# Contact chemistry at a helical face of a bacterial four helix bundle protein

The target is a four helix bundle protein from bacteria, and the binder is a 94-residue minibinder that meets it with two helices. The site poses a mixed chemical problem. Greasy and aromatic target residues (F6, W12, L20, A50, V57) lie close to polar and charged ones (H16, Y23, R42, E54). A binder must bury the first group without leaving the second unanswered.

Every structure here is a model, and the verdict on each round comes from computed interface scores, not from measured binding.

Target sequence: MKINSFKDLLVWEKAHTLVLEIYKMTQSFPGNEQFGLISQIRRSSISVCANIAEGYVKSKNDFIRFLDIARGSLEETKCHLILSKDLGYCSEAHFNKLFSLSDEVGKMLYSLKHNLRY

Starting binder, the first baseline: DDDDDDIIVKQLFKDLADMVRQRARRMEEEGDSDDEKNKAALVLFKFILKHLKAFEGKSPEAAEKLEKIKKLKDKFKSSDMDAIEALKALAEIL

This is the structural model for those sequences.
């Protein structure tokens, strides 16, 4: 397994895009959320990417475990996106864009895990 | 604009530095083999470089740090530099 090849994973590239979009969106959030929702959604989205990348260099069974951790971080990120919309911090259109991207990452994580098992 | 992108880059650097330190600490505590630590460290370098590259043309600070991190990664790849030492240096650049 070559370390350079994790960058070629489509799921990693999509998760990376999600991180960047979350940083851009949260720039407009209220300052009182800096150490609350802003910090939490940014950290959980980074965790998705980091777990995919770290797991890629492990054994197959460990990679599957890291993909499950990444999925958990992704679900946390989706929860925070819903909160961001419900609290009025982002537009419905912005929410739909990022939630759809999150959902796509989730489908890719499932597909990758499935291919590793079967 | 450039000021907004620079603010985003600074915030991302801080979050990435915290993440790198946390993972280095975990590697020390869990007793990963040297080979496992080296592979994970190199992946973290490439992960960080990819995340910061989006801002290379938008933030002079990002461009400067990207160049320093590339040199550190090359030094780590070309020597038997300790993986934990390399990750601590990476976090200091960020």
């Amino acid at each position: 397994m070559k370390i350079n090849s994790f960058k070629d994973l489509l799921v990693w590239e999509k998760a990376h895009t999600l991180v960047l979009e979350i940083y851009k969106m949260t720039q407009s959030f209220p300052g009182n959320e800096q150490f609350g929702l802003i910090s939490q959604i940014r950290r959980s989205s980074i965790s998705v990417c980091a777990n995919i990348a770290e797991g890629y260099v492990k054994s197959k069974n460990d990679f599957i475990r890291f993909l499950d951790i990444a999925r958990g971080s992704l679900e946390e990120t989706k929860c925070h996106l819903i909160l961001s919309k419900d609290l009025g911090y982002c537009s419905e259109a912005h929410f739909n864009k990022l939630f759809s991207l999150s959902d796509e990452v989730g489908k890719m994580l499932y597909s990758l895990k499935h291919n590793l098992r079967y | 604009d450039d000021d907004d992108d620079d603010i985003i880059v600074k915030q991302l650097f801080k979050d990435l530095a915290d993440m790198v330190r946390q993972r280095a600490r975990r590697m020390e505590e869990e007793g990963d083999s040297d080979d496992e630590k080296n592979k994970a460290a190199l992946v973290l370098f490439k992960f960080i470089l990819k995340h910061l590259k989006a801002f290379e043309g938008k933030s002079p600070e990002a461009a400067e740090k990207l160049e320093k991190i590339k040199k550190l990664k090359d030094k780590f790849k070309s020597s038997d530099m300790d993986a934990i030492e390399a990750l601590k240096a990476l976090a200091e650049i960020l």

In this baseline, helix 1 of the binder places Q11 and D15 near the target's R42 and Y23, while helix 2 lays V43, F47 and F55 on the greasy surface.

## 1. Round 1: positions 15 and 16

The changes are D to N at position 15 and L to T at position 16, both on helix 1. D15 hydrogen-bonds to the target's Y23, and L16 makes slight contact with I46. The pair is inferior by the score, and the baseline stays. The model gives no reliable placement for the variant, so its contacts cannot be read. A plausible reason is the loss of a negative charge and a greasy side chain together.

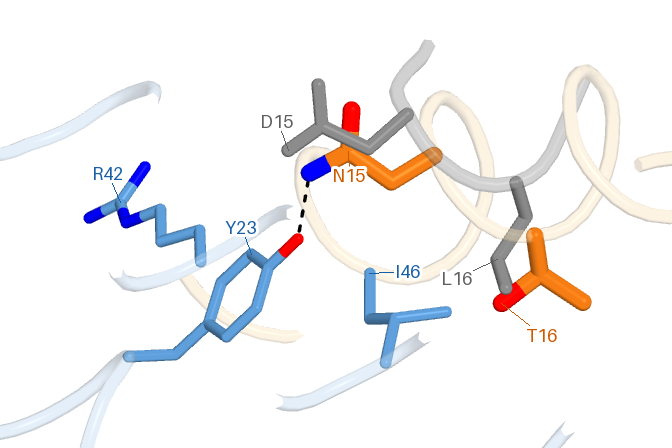
Close-up of D to N at position 15 and L to T at position 16, with the old side chains gray, the new ones orange and target residues Y23, R42 and I46 blue. Throughout, dashed lines are the polar contacts of just the one model drawn; the text goes by what most predictions agree on, which may be fewer bonds.

## 2. Round 2: positions 19 and 46

Here M changes to K at position 19 (helix 1) and K to N at position 46 (helix 2). M19 lightly touches the target's I46 and A50; K46 lies against I3 and F6 and hydrogen-bonds to N4. The predicted effect is negative, so the baseline is kept. Again the pose is too uncertain to interpret. Placing a charge beside I46 and A50 probably costs something, but the shorter N46 may also contribute.

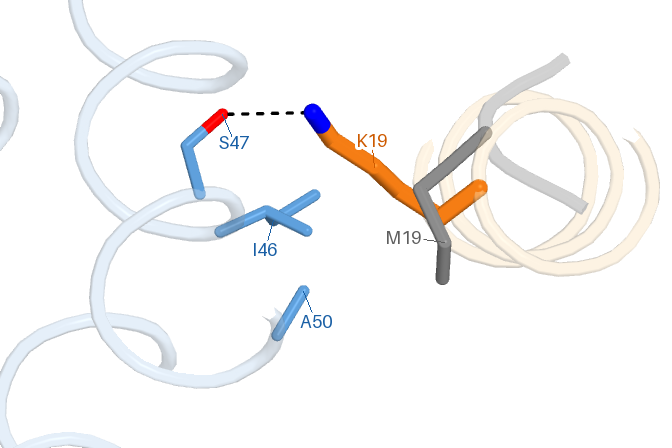
Close-up of M to K at position 19, with target residues I46, S47 and A50.

## 3. Round 3: positions 11 and 55

Q becomes D at position 11 on helix 1, and F becomes Y at position 55 on helix 2. Q11 hydrogen-bonds to the target's R42, and F55 packs against L20. Together the changes are expected to enhance affinity, and the variant becomes the baseline. D11 now forms a salt bridge with R42, while Y55 only grazes L20 and Y23. Elsewhere, the binder's D18 reaches R43 and its D32 pairs with K58. Opposite charges meeting at R42 are the likely benefit, though the pair is not separated.

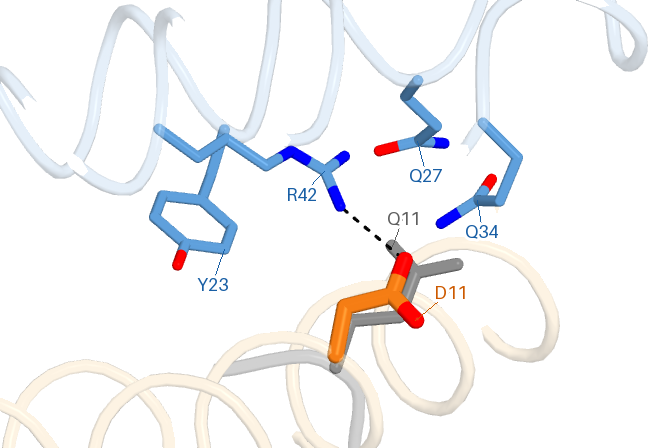
Close-up of Q to D at position 11, with target residues Y23, Q27, Q34 and R42.

## 4. Round 4: positions 50 and 55

K changes to I at position 50, and Y returns to F at position 55, both on helix 2. K50 lies along the target's W12 and H16 and forms a salt bridge with E13; Y55 has only light contact with L20 and Y23. The variant is inferior by the score, leaving the baseline unchanged. No dependable pose emerges. Isoleucine cannot pair with E13, which may explain part of the loss.

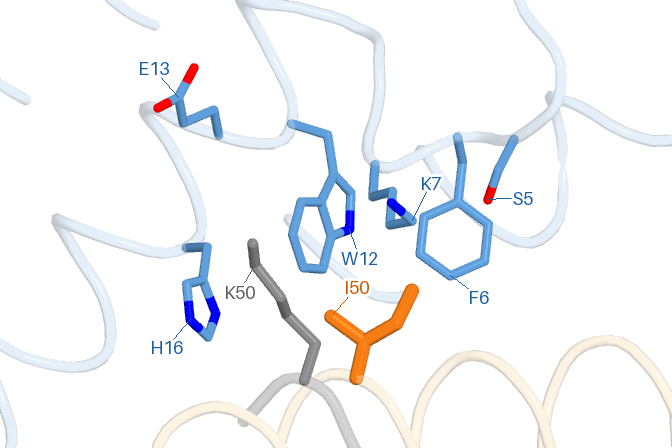
Close-up of K to I at position 50, with target residues S5, F6, K7, W12, E13 and H16.

## 5. Round 5: positions 4 and 51

The changes are D to K at position 4, near the start of helix 1, and H to F at position 51 on helix 2. D4 packs on the target's Q27; H51 packs on W12 and H16 and hydrogen-bonds to H16. By the score this variant is far superior, and it becomes the baseline. F51 now covers H16, V19 and L20, while K4 merely brushes Q27. A larger greasy surface over V19 and L20 is the likelier source of the gain, but K4 is untested alone.

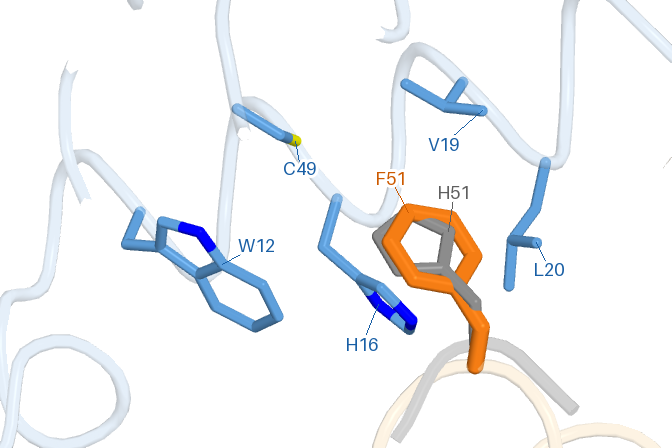
Close-up of H to F at position 51, with target residues W12, H16, V19, L20 and C49.

## 6. Round 6: positions 4 and 15

K changes to S at position 4 and D to V at position 15. K4 has slight contact with the target's Q27, whereas D15 hydrogen-bonds to Y23 and forms a salt bridge with R43. The predicted effect is negative, and the baseline holds. V15 packs on R43 and I46, and D11 picks up a hydrogen bond to Y23. These new contacts apparently do not repay the lost charge at position 15.

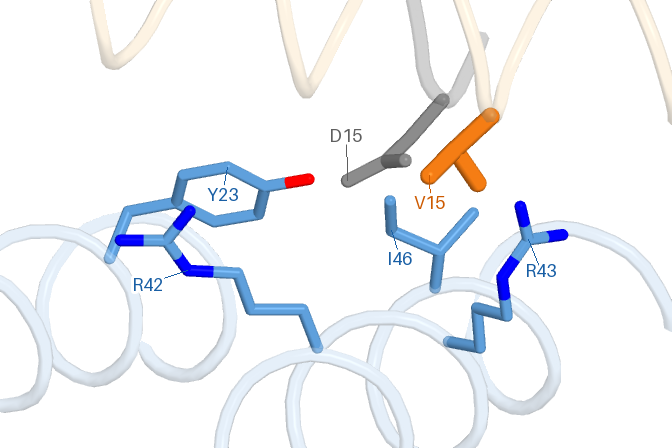
Close-up of D to V at position 15, with target residues Y23, R42, R43 and I46.

## 7. Round 7: positions 18 and 54

D becomes S at position 18 on helix 1, and A becomes K at position 54 on helix 2. D18 forms a salt bridge with the target's R43; A54 sits lightly against H16 and L20. The pair is expected to reduce affinity strongly, and the baseline stays. S18 has no lasting contact, K54 lies on L20, and the binder's I7 leaves Q27. Losing the charge pair and placing a lysine on a greasy residue could both hurt; the round cannot divide the blame.

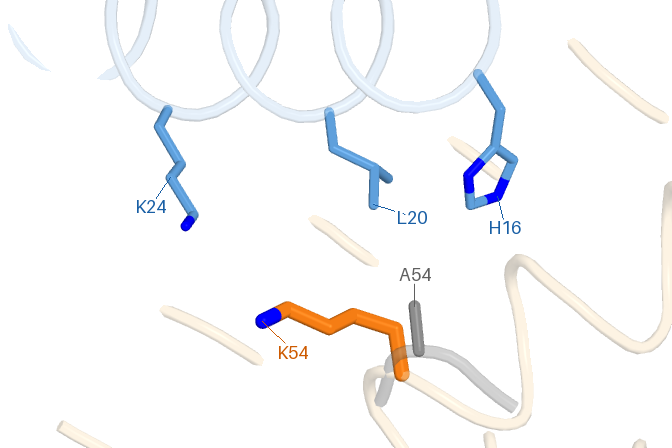
Close-up of A to K at position 54, with target residues H16, L20 and K24.

## 8. Round 8: position 7

One change is made: I to E at position 7 on helix 1, where I7 packs on the target's Q27. The score barely moves, so the baseline is retained. E7 touches Q27 only lightly, and D15 loses its salt bridge with R43. Since Q27 is itself polar, this spot probably has little need of a greasy side chain.

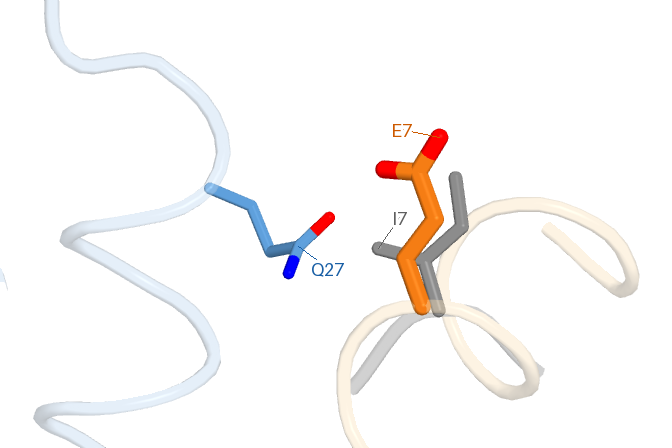
Close-up of I to E at position 7, with target residue Q27.

## 9. Round 9: positions 12 and 51

L changes to G at position 12 on helix 1, and F to Y at position 51 on helix 2. L12 packs on the target's Y23; F51 covers H16, V19 and L20. The variant is far inferior by the score, and the baseline remains. Its pose is not trustworthy enough to describe. Glycine removes the whole side chain facing Y23 and loosens a helix, a probable cost, but the part played by Y51 is unknown.

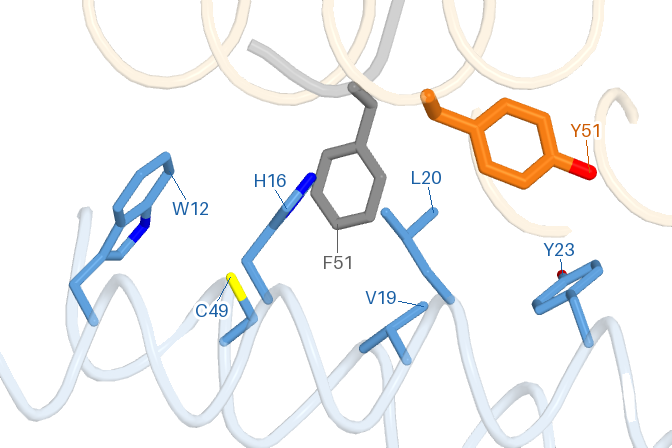
Close-up of F to Y at position 51, with target residues W12, H16, V19, L20, Y23 and C49.

## 10. Round 10: positions 7 and 44

I becomes Q at position 7, and L becomes Y at position 44 on helix 2. I7 packs on the target's Q27, while L44 has no lasting contact. The predicted effect is positive, and this variant becomes the baseline. Y44 hydrogen-bonds to E54, Q7 brushes Q27, and M19 settles on I46, although I8 moves off Y23. The new polar contact with E54 is a reasonable explanation, with the share due to Q7 unresolved.

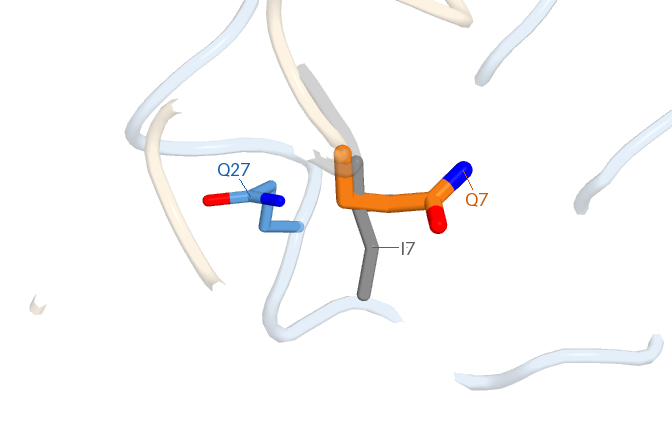
Close-up of I to Q at position 7, with target residue Q27.

## 11. Round 11: positions 15 and 18

D changes to N at position 15 and D to T at position 18. D15 hydrogen-bonds to the target's Y23; D18 has no steady partner in this baseline. The pair is expected to reduce affinity, so the baseline stands. Yet N15 hydrogen-bonds to both Y23 and R43, and T18 remains without a partner. The contacts alone do not explain the loss; two fewer negative charges near R42 and R43 may.

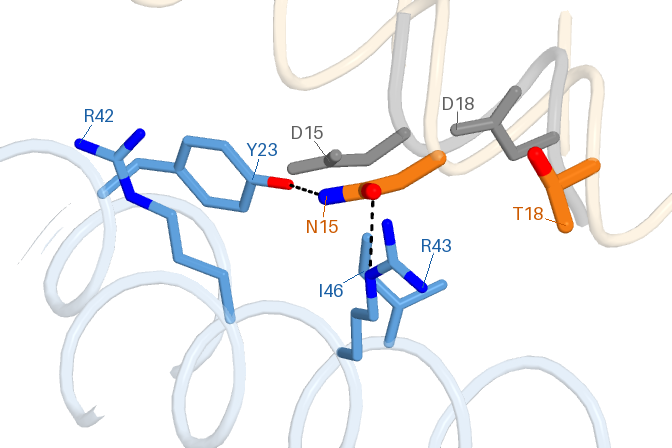
Close-up of D to N at position 15 and D to T at position 18, with target residues Y23, R42, R43 and I46.

## 12. Round 12: position 15

The single change is D to E at position 15, where D15 hydrogen-bonds to the target's Y23. It is inferior by the score, and the baseline is unchanged. E15 forms a salt bridge with R43 and packs on R43 and I46, but no longer hydrogen-bonds to Y23. The longer acid keeps the charge, so the lost Y23 contact is the likely cost.

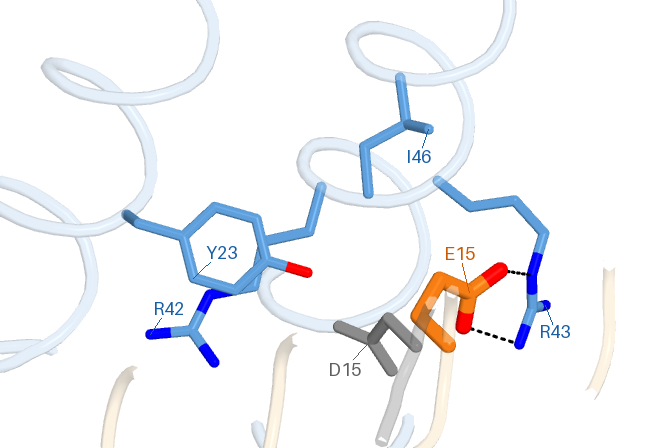
Close-up of D to E at position 15, with target residues Y23, R42, R43 and I46.

## 13. Round 13: position 11

D becomes L at position 11, with nothing else altered. D11 packs on the target's Y23 and holds a salt bridge with R42. The predicted effect is strongly negative, and the baseline stays. L11 only skims Y23, Q34 and R42. An uncharged side chain cannot answer the arginine, which probably accounts for much of the drop.

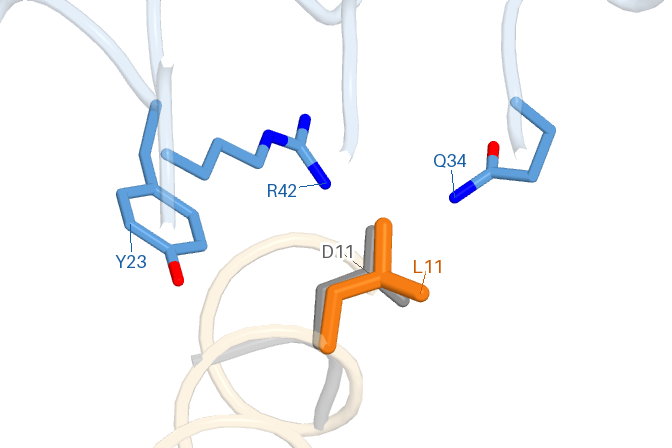
Close-up of D to L at position 11, with target residues Y23, Q34 and R42.

## 14. Round 14: positions 23 and 44

R changes to F at position 23 on helix 1, and Y to F at position 44 on helix 2. R23 forms a salt bridge with the target's E54, and Y44 hydrogen-bonds to the same residue. Together they are expected to reduce affinity, and the baseline is kept. F23 and F44 both pack on E54, with F44 also reaching A53, while K46 and F47 lose contact with F6. Aromatic rings without a polar group probably leave E54's charge unsatisfied.

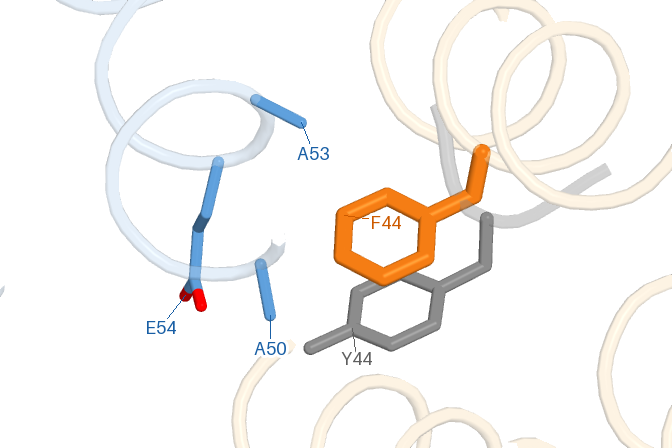
Close-up of Y to F at position 44, with target residues A50, A53 and E54.

## 15. Round 15: positions 11 and 15

Both acids change to F, at positions 11 and 15. D11 packs on the target's Y23 and pairs with R42; D15 hydrogen-bonds to Y23. The variant is far inferior by the score, and the baseline remains. The model offers no reliable pose. Two bulky, uncharged rings replacing two acids beside arginines is a likely cause.

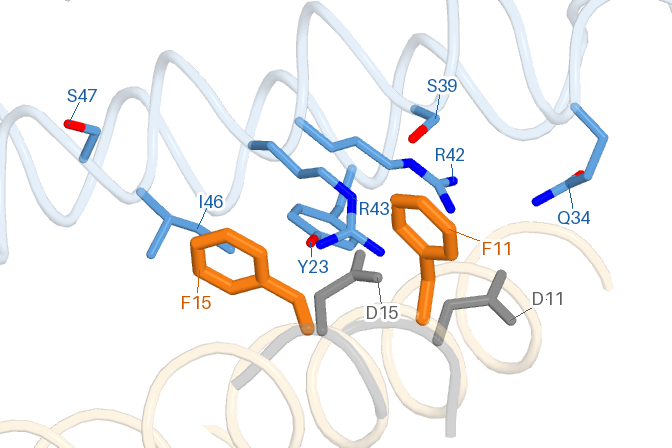
Close-up of D to F at positions 11 and 15, the variant laid onto the earlier design's pose, with target residues Y23, Q34, S39, R42, R43, I46 and S47.

## 16. Round 16: position 47

F changes to M at position 47 on helix 2, where F47 packs on the target's F6, W12, C49 and A50. The change is superior by the score, and the variant becomes the baseline. M47 touches the same four residues, so the contact list does not explain the gain. Methionine's more flexible chain may fit the pocket better.

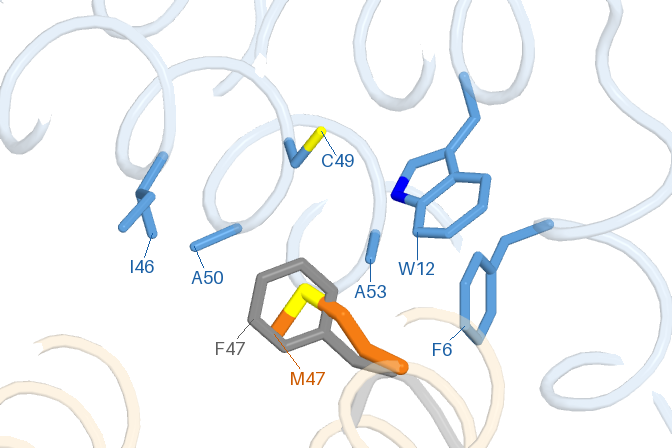
Close-up of F to M at position 47, with target residues F6, W12, I46, C49, A50 and A53.

## The final design

The Round 16 variant is the best overall, and its score is far superior to that of the starting binder.

Final binder sequence: DDDKDDQIVKDLFKDLADMVRQRARRMEEEGDSDDEKNKAALVYFKMILKFLKAYEGKSPEAAEKLEKIKKLKDKFKSSDMDAIEALKALAEIL

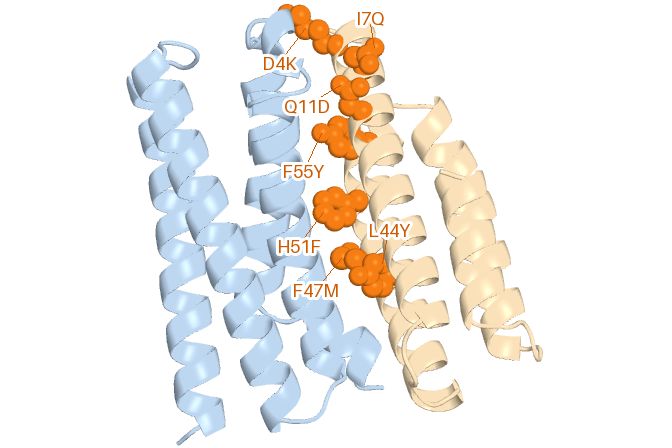
The whole final complex, with the target pale blue, the binder pale orange and the side chains that differ from the start shown as orange spheres.

## What this target wants from a binder

The predictions favor a short acid at positions 11 and 15 of helix 1. At 11, aspartate pairs with the target's R42, and leucine alone is much worse. At 15, aspartate meets Y23; glutamate alone is worse, and N, V and F all appear in losing pairs. Charge and length both seem to matter there.

On helix 2, the predictions favor greasy side chains at 47 and 51. Methionine outscores phenylalanine at 47 in a direct comparison. Phenylalanine at 51 covers H16, V19 and L20, though its support comes from paired changes. L12, against Y23, and M19, near I46, also look worth keeping, with the same reservation.

The target's E54 appears to want polar or positive partners, here Y44 and R23, while K50 suits the W12 and H16 surface; these too were tested only in pairs. Position 7 tolerates polar residues, and the evidence at 4, 18, 54 and 55 is too entangled for a firm rule.

What to avoid is removing the acids that face the arginines, or trading the greasy contacts for small or charged side chains. New contacts are not enough by themselves: several variants gain some and still score worse.